# A Minibinder for a Phosphotyrosine Phosphatase Domain

The target was a phosphotyrosine protein phosphatase I domain-containing protein from a Caldilineaceae bacterium.

Target sequence: MPSILIVCTANQCRSPLGEALLRQLLQADAKGADWQVESAGTWATNGRSAHPDMCIAAEESGLDLYQHQARNVDAISLEQYNLILTMEQSHKEALQIEFPSIRNRVFLLSEMLGVTYDIPDPIGGPLDDYRATVRELKRLLQLSLPRIIELTQST

Starting binder sequence: SKEETLNALRQRLVALRKARRKAVAAMSKSGGEEYEKLEREEDELFAQFIATGLALLRVRNAQ

Computed backbone of the complex, before any changes:
């Protein structure tokens, strides 16, 4: 069963949101409907909930993050994933050095569109920053879905 | 060179994550004043991790 991991820093905002969004998009797609999507963080505390404001903003878009439990990348086997998508370039490059066996499966999310930029962390901002993150990731993942499917099938 | 700088920053990110693992493990075996000291150390490591990541992006995107 193909599987995709989404990585941010804390696994409390961007990556749980990205996990839920990508799962929803794949469930509607003929090729990826039963693929697994999970998330983790490069600096996460295992067992923490998604940030309350992230949960509120996601819920406004029909996404339920209330059951999410954060995981550090140290607590999982990265080798099980066909594709690893990071929110930041620093996440990608640190993982590639630290885990050589998966280096060719790690991509910055924006690279799916042929560009290089980080998805900002909304932490510490007002609720509207979390809402903006939902809009940005929704658009980015929708546009990226064909490339995500292609890469996942080729690994 | 640019590539040497990027490599140093990459290694710094990895080293900071290793230092975090040590601090967190020590915190789980501590209490009171020692726990609070370790918590402040972990906070400083986190600040360095964020700053190093920003520096890496800036260097990578530099002309």
């Amino acid at each position: 069963m193909p599987s995709i991991l989404i990585v941010c820093t804390a696994n409390q905002c961007r990556s749980p949101l990205g996990e839920a969004l990508l799962r929803q998009l794949l469930q509607a797609d003929a090729k990826g409907a039963d693929w697994q999507v999970e998330s983790a963080g490069t600096w996460a505390t295992n067992g923490r909930s998604a940030h309350p404001d992230m949960c509120i903003a996601a819920e406004e878009s029909g996404l339920d993050l209330y059951q999410h439990q954060a995981r550090n990348v140290d607590a999982i086997s990265l080798e099980q994933y066909n594709l690893i998508l990071t929110m930041e370039q620093s996440h990608k490059e640190a993982l590639q050095i630290e885990f050589p066996s998966i280096r060719n499966r790690v991509f910055l999310l924006s690279e799916m569109l042929g560009v290089t930029y980080d998805i900002p962390d909304p932490i510490g901002g007002p609720l509207d920053d979390y809402r903006a993150t939902v809009r940005e990731l929704k658009r980015l993942l929708q546009l990226s879905l064909p490339r995500i499917i292609e890469l996942t099938q080729s690994t | 060179s640019k590539e040497e700088t990027l490599n140093a920053l990459r290694q710094r990110l990895v080293a900071l994550r290793k230092a975090r693992r040590k601090a967190v493990a020590a915190m789980s075996k501590s209490g009171g004043e020692e726990y609070e000291k370790l918590e402040r150390e972990e906070d400083e490591l986190f600040a360095q991790f964020i700053a190093t990541g920003l520096a890496l992006l800036r260097v990578r995107n530099a002309q």

All structures and binding changes described here were predicted by computation, not measured.

## Contacts along the two binder helices

Round 1 made the replacement L57S in the binder's second helix, where leucine had rested against the target's D118. Compared with the incumbent, the best design so far, it produced looser predicted binding and was dropped. The variant could not be placed on the target with confidence. Serine, small and polar, may have offered too little packing surface.

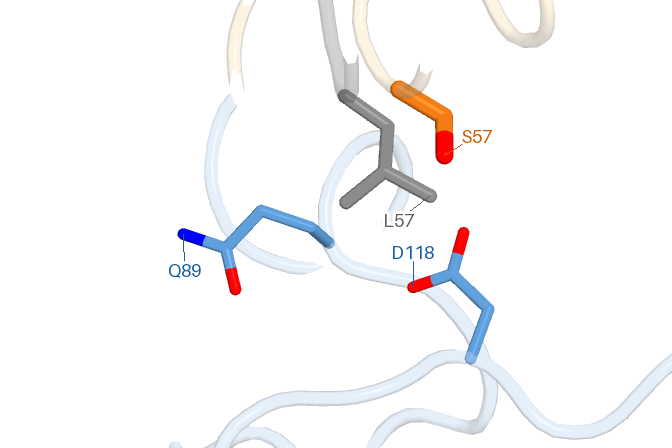
L57S is shown near target Q89 and D118, with the old side chain in gray, the new one in orange and target residues in blue. Here and below, any dashes link polar atoms that lie close in one sampled model; the text follows the consensus of the predictions, so the two can differ.

Round 2 combined R17A with L57V. In the first helix, R17 had formed salt bridges with target D74 and E98, hydrogen-bonded to N72 and the backbone of T42, and leaned on W43; L57 had touched target D118. The variant was predicted to bind about as strongly as the incumbent and was not kept. A17 held no steady contact, V57 met target G114, and the binder shifted. That shift may have compensated for the lost arginine contacts, so the result did not show them to be dispensable in the original pose.

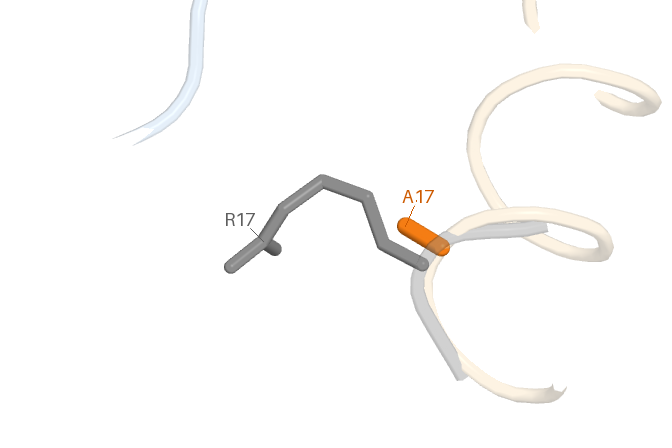
R17A is shown with the old binder laid onto the new pose and no target residue close enough to draw.

Round 3 paired V14A with F46R. V14, in the first helix, had packed against target I97 and E98, and F46, in the second, against target T9 and W43. When modeled, the pair appeared to impair binding severely, and it was discarded. No reliable pose emerged. Shrinking one nonpolar contact and putting a charge into another could each have been costly, but their effects could not be separated.

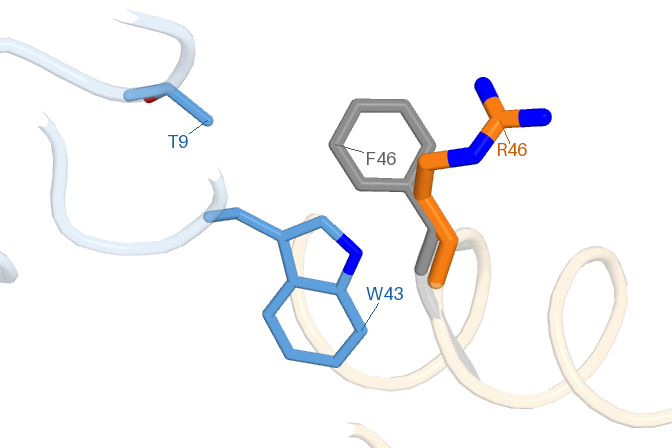
F46R is shown near target T9 and W43, with the variant laid onto the earlier design's pose.

Round 4 tried R17Y and F46L, changing the arginine that reached target T42, W43, N72, D74 and E98 and the ring that lay against target T9 and W43. The predicted effect on binding was unfavorable, so the starting design remained the incumbent. The variant's placement was uncertain. Tyrosine cannot reproduce arginine's salt bridges, and leucine lacks a flat aromatic face; either difference might have contributed.

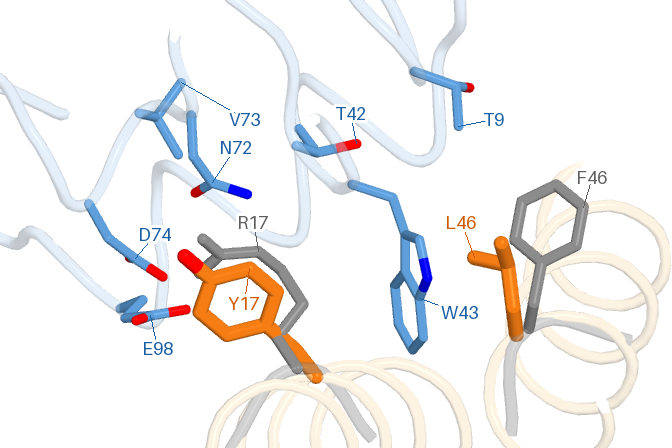
R17Y and F46L are laid onto the earlier design's pose, near target residues including T9, W43, D74 and E98.

## The second helix, near target T42, W43 and T116

Round 5 introduced F49Y in the second helix, where phenylalanine had packed against target W43. The prediction flagged a possible affinity gain, and the variant became the incumbent. Y49 kept the W43 contact and added a hydrogen bond to target T42, while binder V14 picked up target A94. Tyrosine probably suited this loop because it preserved the ring and brought a hydroxyl within reach of a polar partner.

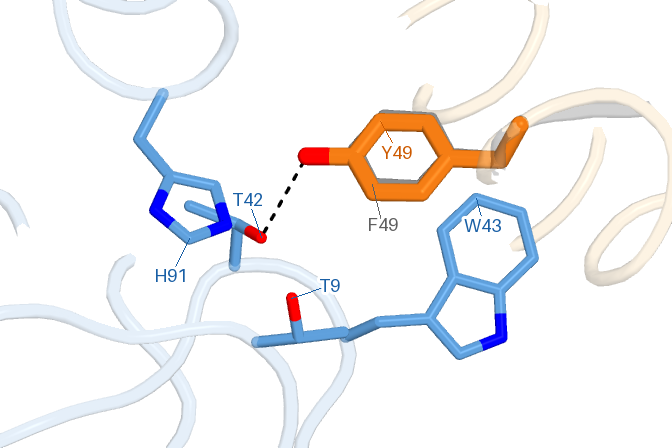
F49Y is shown with target T9, T42, W43 and H91.

Round 6 made the replacement Y49D, exchanging the side chain that now engaged target T42 and W43. Relative to the incumbent, it produced far looser predicted binding, and tyrosine stayed. No dependable pose was found. Aspartate can accept hydrogen bonds, but it was probably too short and too highly charged to stand in for a ring lying against tryptophan.

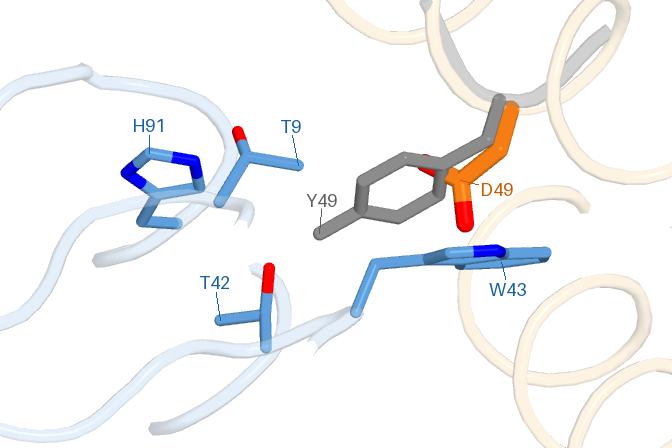
Y49D is laid onto the earlier design's pose, beside target T9, T42, W43 and H91.

Round 7 tested N61I near the end of the second helix, where asparagine had only grazed target T116. The variant was predicted to bind more strongly and was carried forward. Isoleucine likewise only brushed T116. Elsewhere, binder L56 gained packing against target S90, and binder R21 lost its packing against target D74. These small changes did not clearly explain the gain.

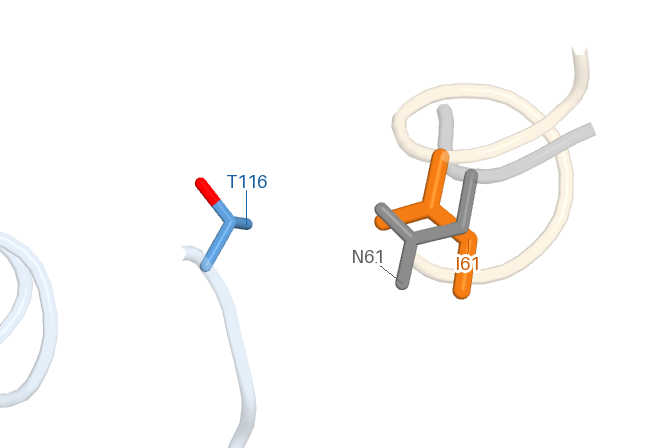
N61I is shown beside target T116.

Round 8 combined F46V and Y49Q. Both binder rings had rested on target W43, with F46 also touching target T9 and Y49 hydrogen-bonding to target T42. In the model, the pair appeared to weaken binding greatly, and it was rejected. The binder had no trustworthy placement. Removing both rings plausibly left W43 poorly covered, although this round could not divide the cost between them.

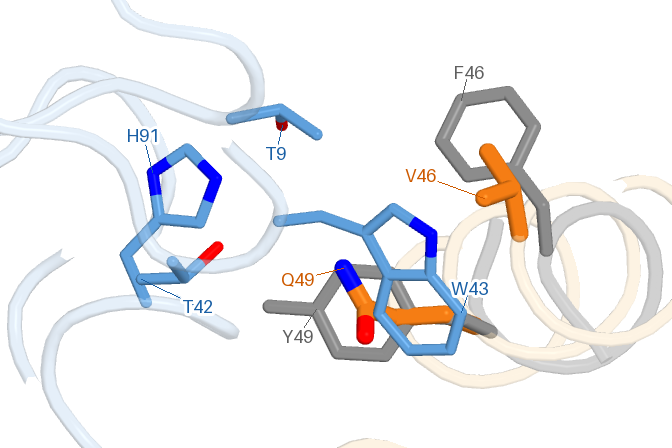
F46V and Y49Q are laid onto the earlier design's pose, near target T9, T42, W43 and H91.

## Target I97, the W43 loop and the binder's periphery

Round 9 made the replacement Q11Y in the first helix, where glutamine had made only glancing contact with target I97. The predicted effect on binding was favorable, and Y11 joined Y49 and I61 in the incumbent. The tyrosine packed against I97. Its broad ring probably covered that nonpolar side chain better than a flexible, polar glutamine had.

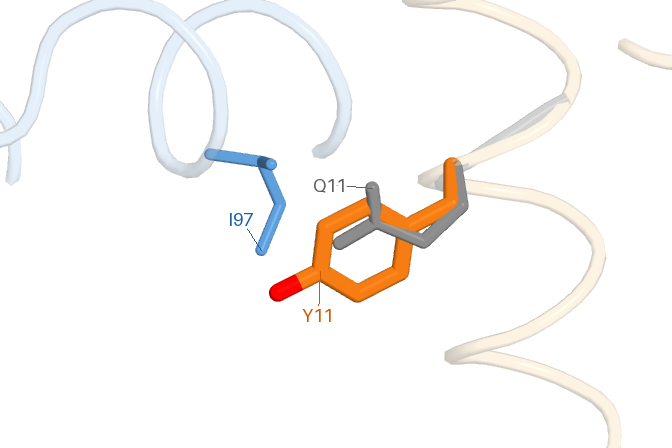
Q11Y is shown beside target I97.

Round 10 tried Y49F, removing the hydroxyl that bonded to target T42 from the ring that lay on target W43. The prediction flagged a possible large loss of affinity, and Y49 was retained. F49 still touched W43, but the hydrogen bond was gone. Binder F46 also lost target T9, while binder R21 regained packing against target D74. Together with round 5, this suggested that the hydroxyl helped seat the second helix against the loop.

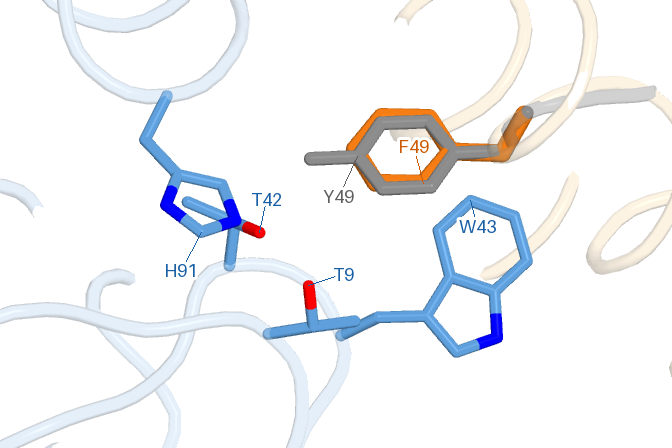
Y49F is shown with target T9, T42, W43 and H91.

Round 11 tested A23V at a first-helix position that had no steady contact with the target. Compared with the incumbent, it produced roughly equivalent predicted binding and was not adopted. Valine made no lasting contact either, so its extra bulk presumably had nothing on the target to act on.

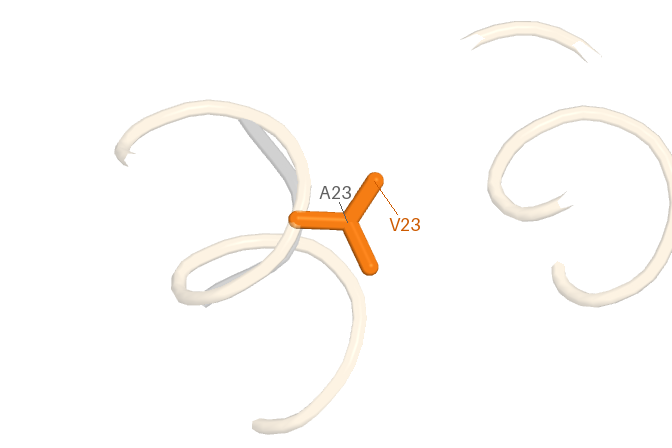
A23V is shown with no target residue close enough to draw.

Round 12 paired Y11F with D43E. Binder Y11 had packed against target I97, while binder D43, in the second helix, had no consistent partner on the target. The variant was expected to bind more strongly, and both replacements entered the incumbent. F11 still lay against I97, and E43 remained out of steady contact. The hydroxyl at position 11 thus seemed unnecessary, but the contacts did not explain the gain, and neither replacement could be credited alone.

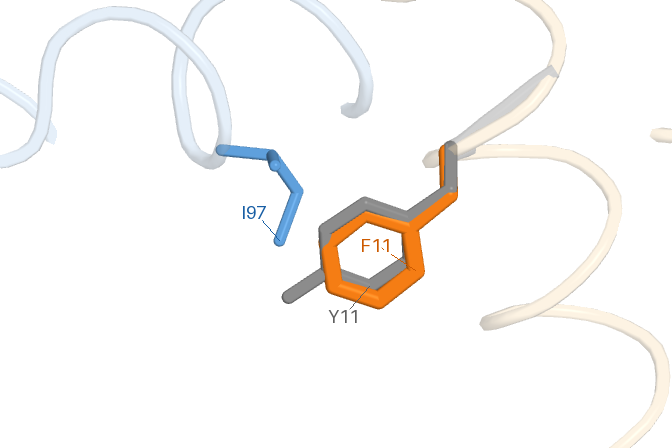
Y11F is shown beside target I97.

Round 13 made the single replacement Y49Q, at the tyrosine that contacted target T42 and W43. As modeled, it appeared to impair binding severely and was discarded. The binder adopted a different pose, with Q49 against target Y117. Glutamine can form hydrogen bonds, so polarity without the ring was apparently not enough to hold the original arrangement.

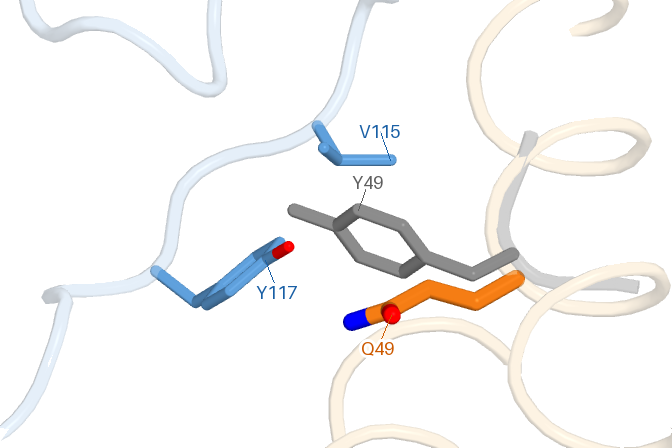
Y49Q is shown near target V115 and Y117, with the old binder laid onto the new pose.

## In and around the target helix from Q89 to E98

Round 14 introduced R10Y in the first helix. The arginine had packed against target E93 and I97 and formed a salt bridge with E93. The predicted effect on binding was strongly unfavorable, and R10 stayed. Tyrosine touched target S90, E93 and I97, but made no salt bridge. Binder R20 also lost a hydrogen bond to target T45, and binder F46 and L56 lost their packing against target T9 and Q89, respectively. Packing alone apparently could not replace the charge pair, and the ring may have unsettled the wider fit.

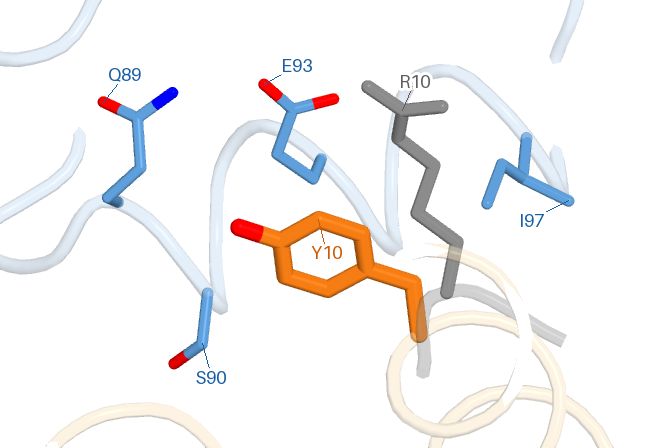
R10Y is shown with target Q89, S90, E93 and I97.

Round 15 tried E41L in the second helix, where glutamate had made no regular contact with the target. The prediction flagged it as possibly neutral for affinity, and the incumbent stood. Leucine found no steady partner either. Removing a charge and adding nonpolar surface probably mattered little because the position lay outside the interface.

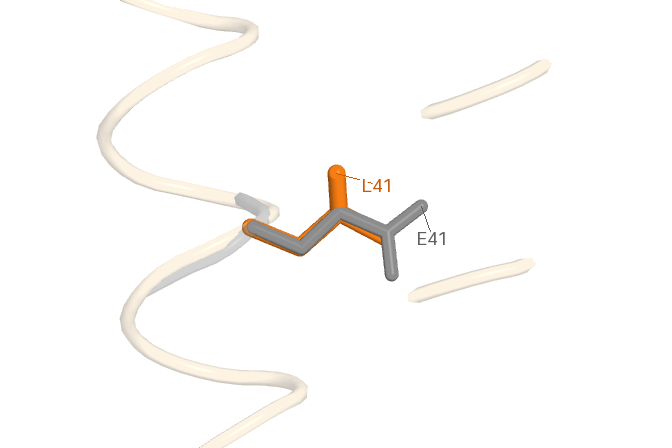
E41L is shown with no target residue near enough to draw.

Round 16 made the replacement L13T in the first helix, where leucine had sat against target S90 and A94. Set against the incumbent, it produced far looser predicted binding and was dropped. Threonine only skimmed A94. Binder R20 lost its hydrogen bond to target T45, and binder L56 lost its packing against target Q89 and E93. Because S90 and A94 have small side chains, leucine's reach was probably needed to fill the space over them.

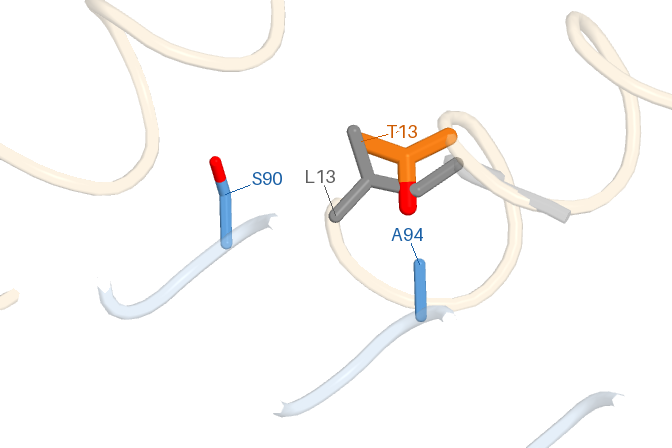
L13T is shown with target S90 and A94.

Round 17 combined V14I and Y49F. V14 had fitted against target A94, I97 and E98, and Y49 had engaged target T42 and W43. The variant was predicted to bind much less strongly and was rejected. I14 had no steady contact, F49 lay against target V115 and Y117, and binder L56 lost target S90. Since Y49F alone had been very costly in round 10, it may have accounted for much of the loss, leaving the effect of V14I unresolved.

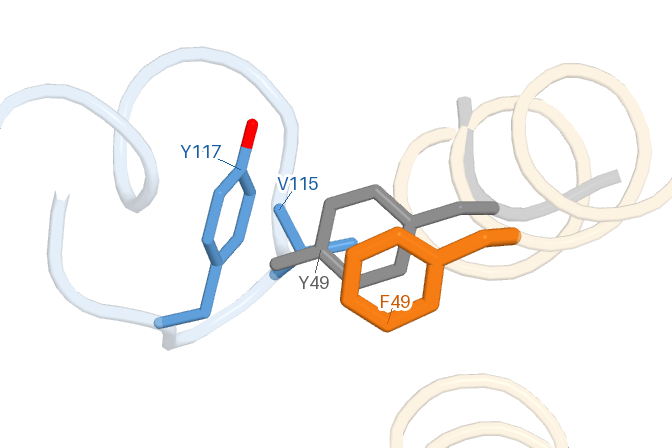
Y49F is shown near target V115 and Y117, with the old binder laid onto the new pose.

## The interface as a whole

The best design was the incumbent from round 12, carrying Q11F, D43E, F49Y and N61I relative to the start. It was predicted to bind far better than the starting design, and its interface was modeled with confidence.

Final binder sequence: SKEETLNALRFRLVALRKARRKAVAAMSKSGGEEYEKLEREEEELFAQYIATGLALLRVRIAQ

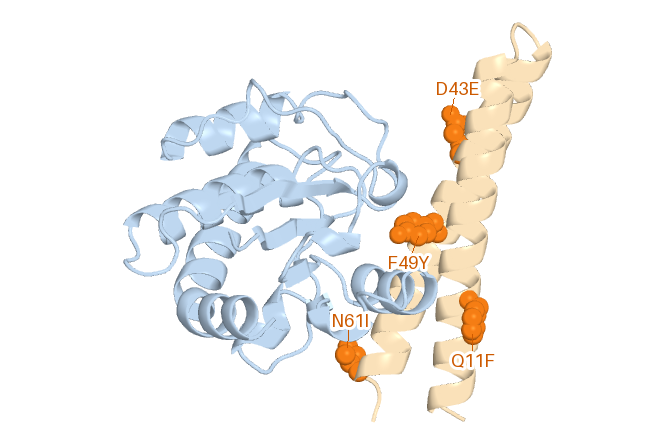
The final complex is shown with the target in pale blue, the binder in pale orange and the side chains that differ from the start as orange spheres.

The predictions favored a binder that surrounded target W43. Binder L16, R17, R20, L45, F46 and Y49 packed against it, and binder E42 hydrogen-bonded to it. The clearest preference was for tyrosine at position 49, which supplied both a ring for W43 and a hydroxyl for target T42. Phenylalanine at 46 also seemed worth keeping, although it was changed only alongside other positions.

Along the target's helix, the predictions favored arginine at binder position 10 to pair with E93, leucine at 13 to cover S90 and A94, and an aromatic ring at 11 over I97. Binder V14 and L56 added nonpolar packing, and binder R17, R21 and R60 supplied positive charge opposite the target's D74, E98 and E93, though none of these was tested alone. Near the binder's end, leucine was preferred to serine at 57, and isoleucine to asparagine at 61.

The changes to avoid, by these predictions, were removing either the ring or the hydroxyl at binder position 49, trading the charge at 10 for a ring, and putting small polar side chains at 13 or 57. Adding nonpolar bulk away from the interface, at 23 or 41, brought no predicted benefit.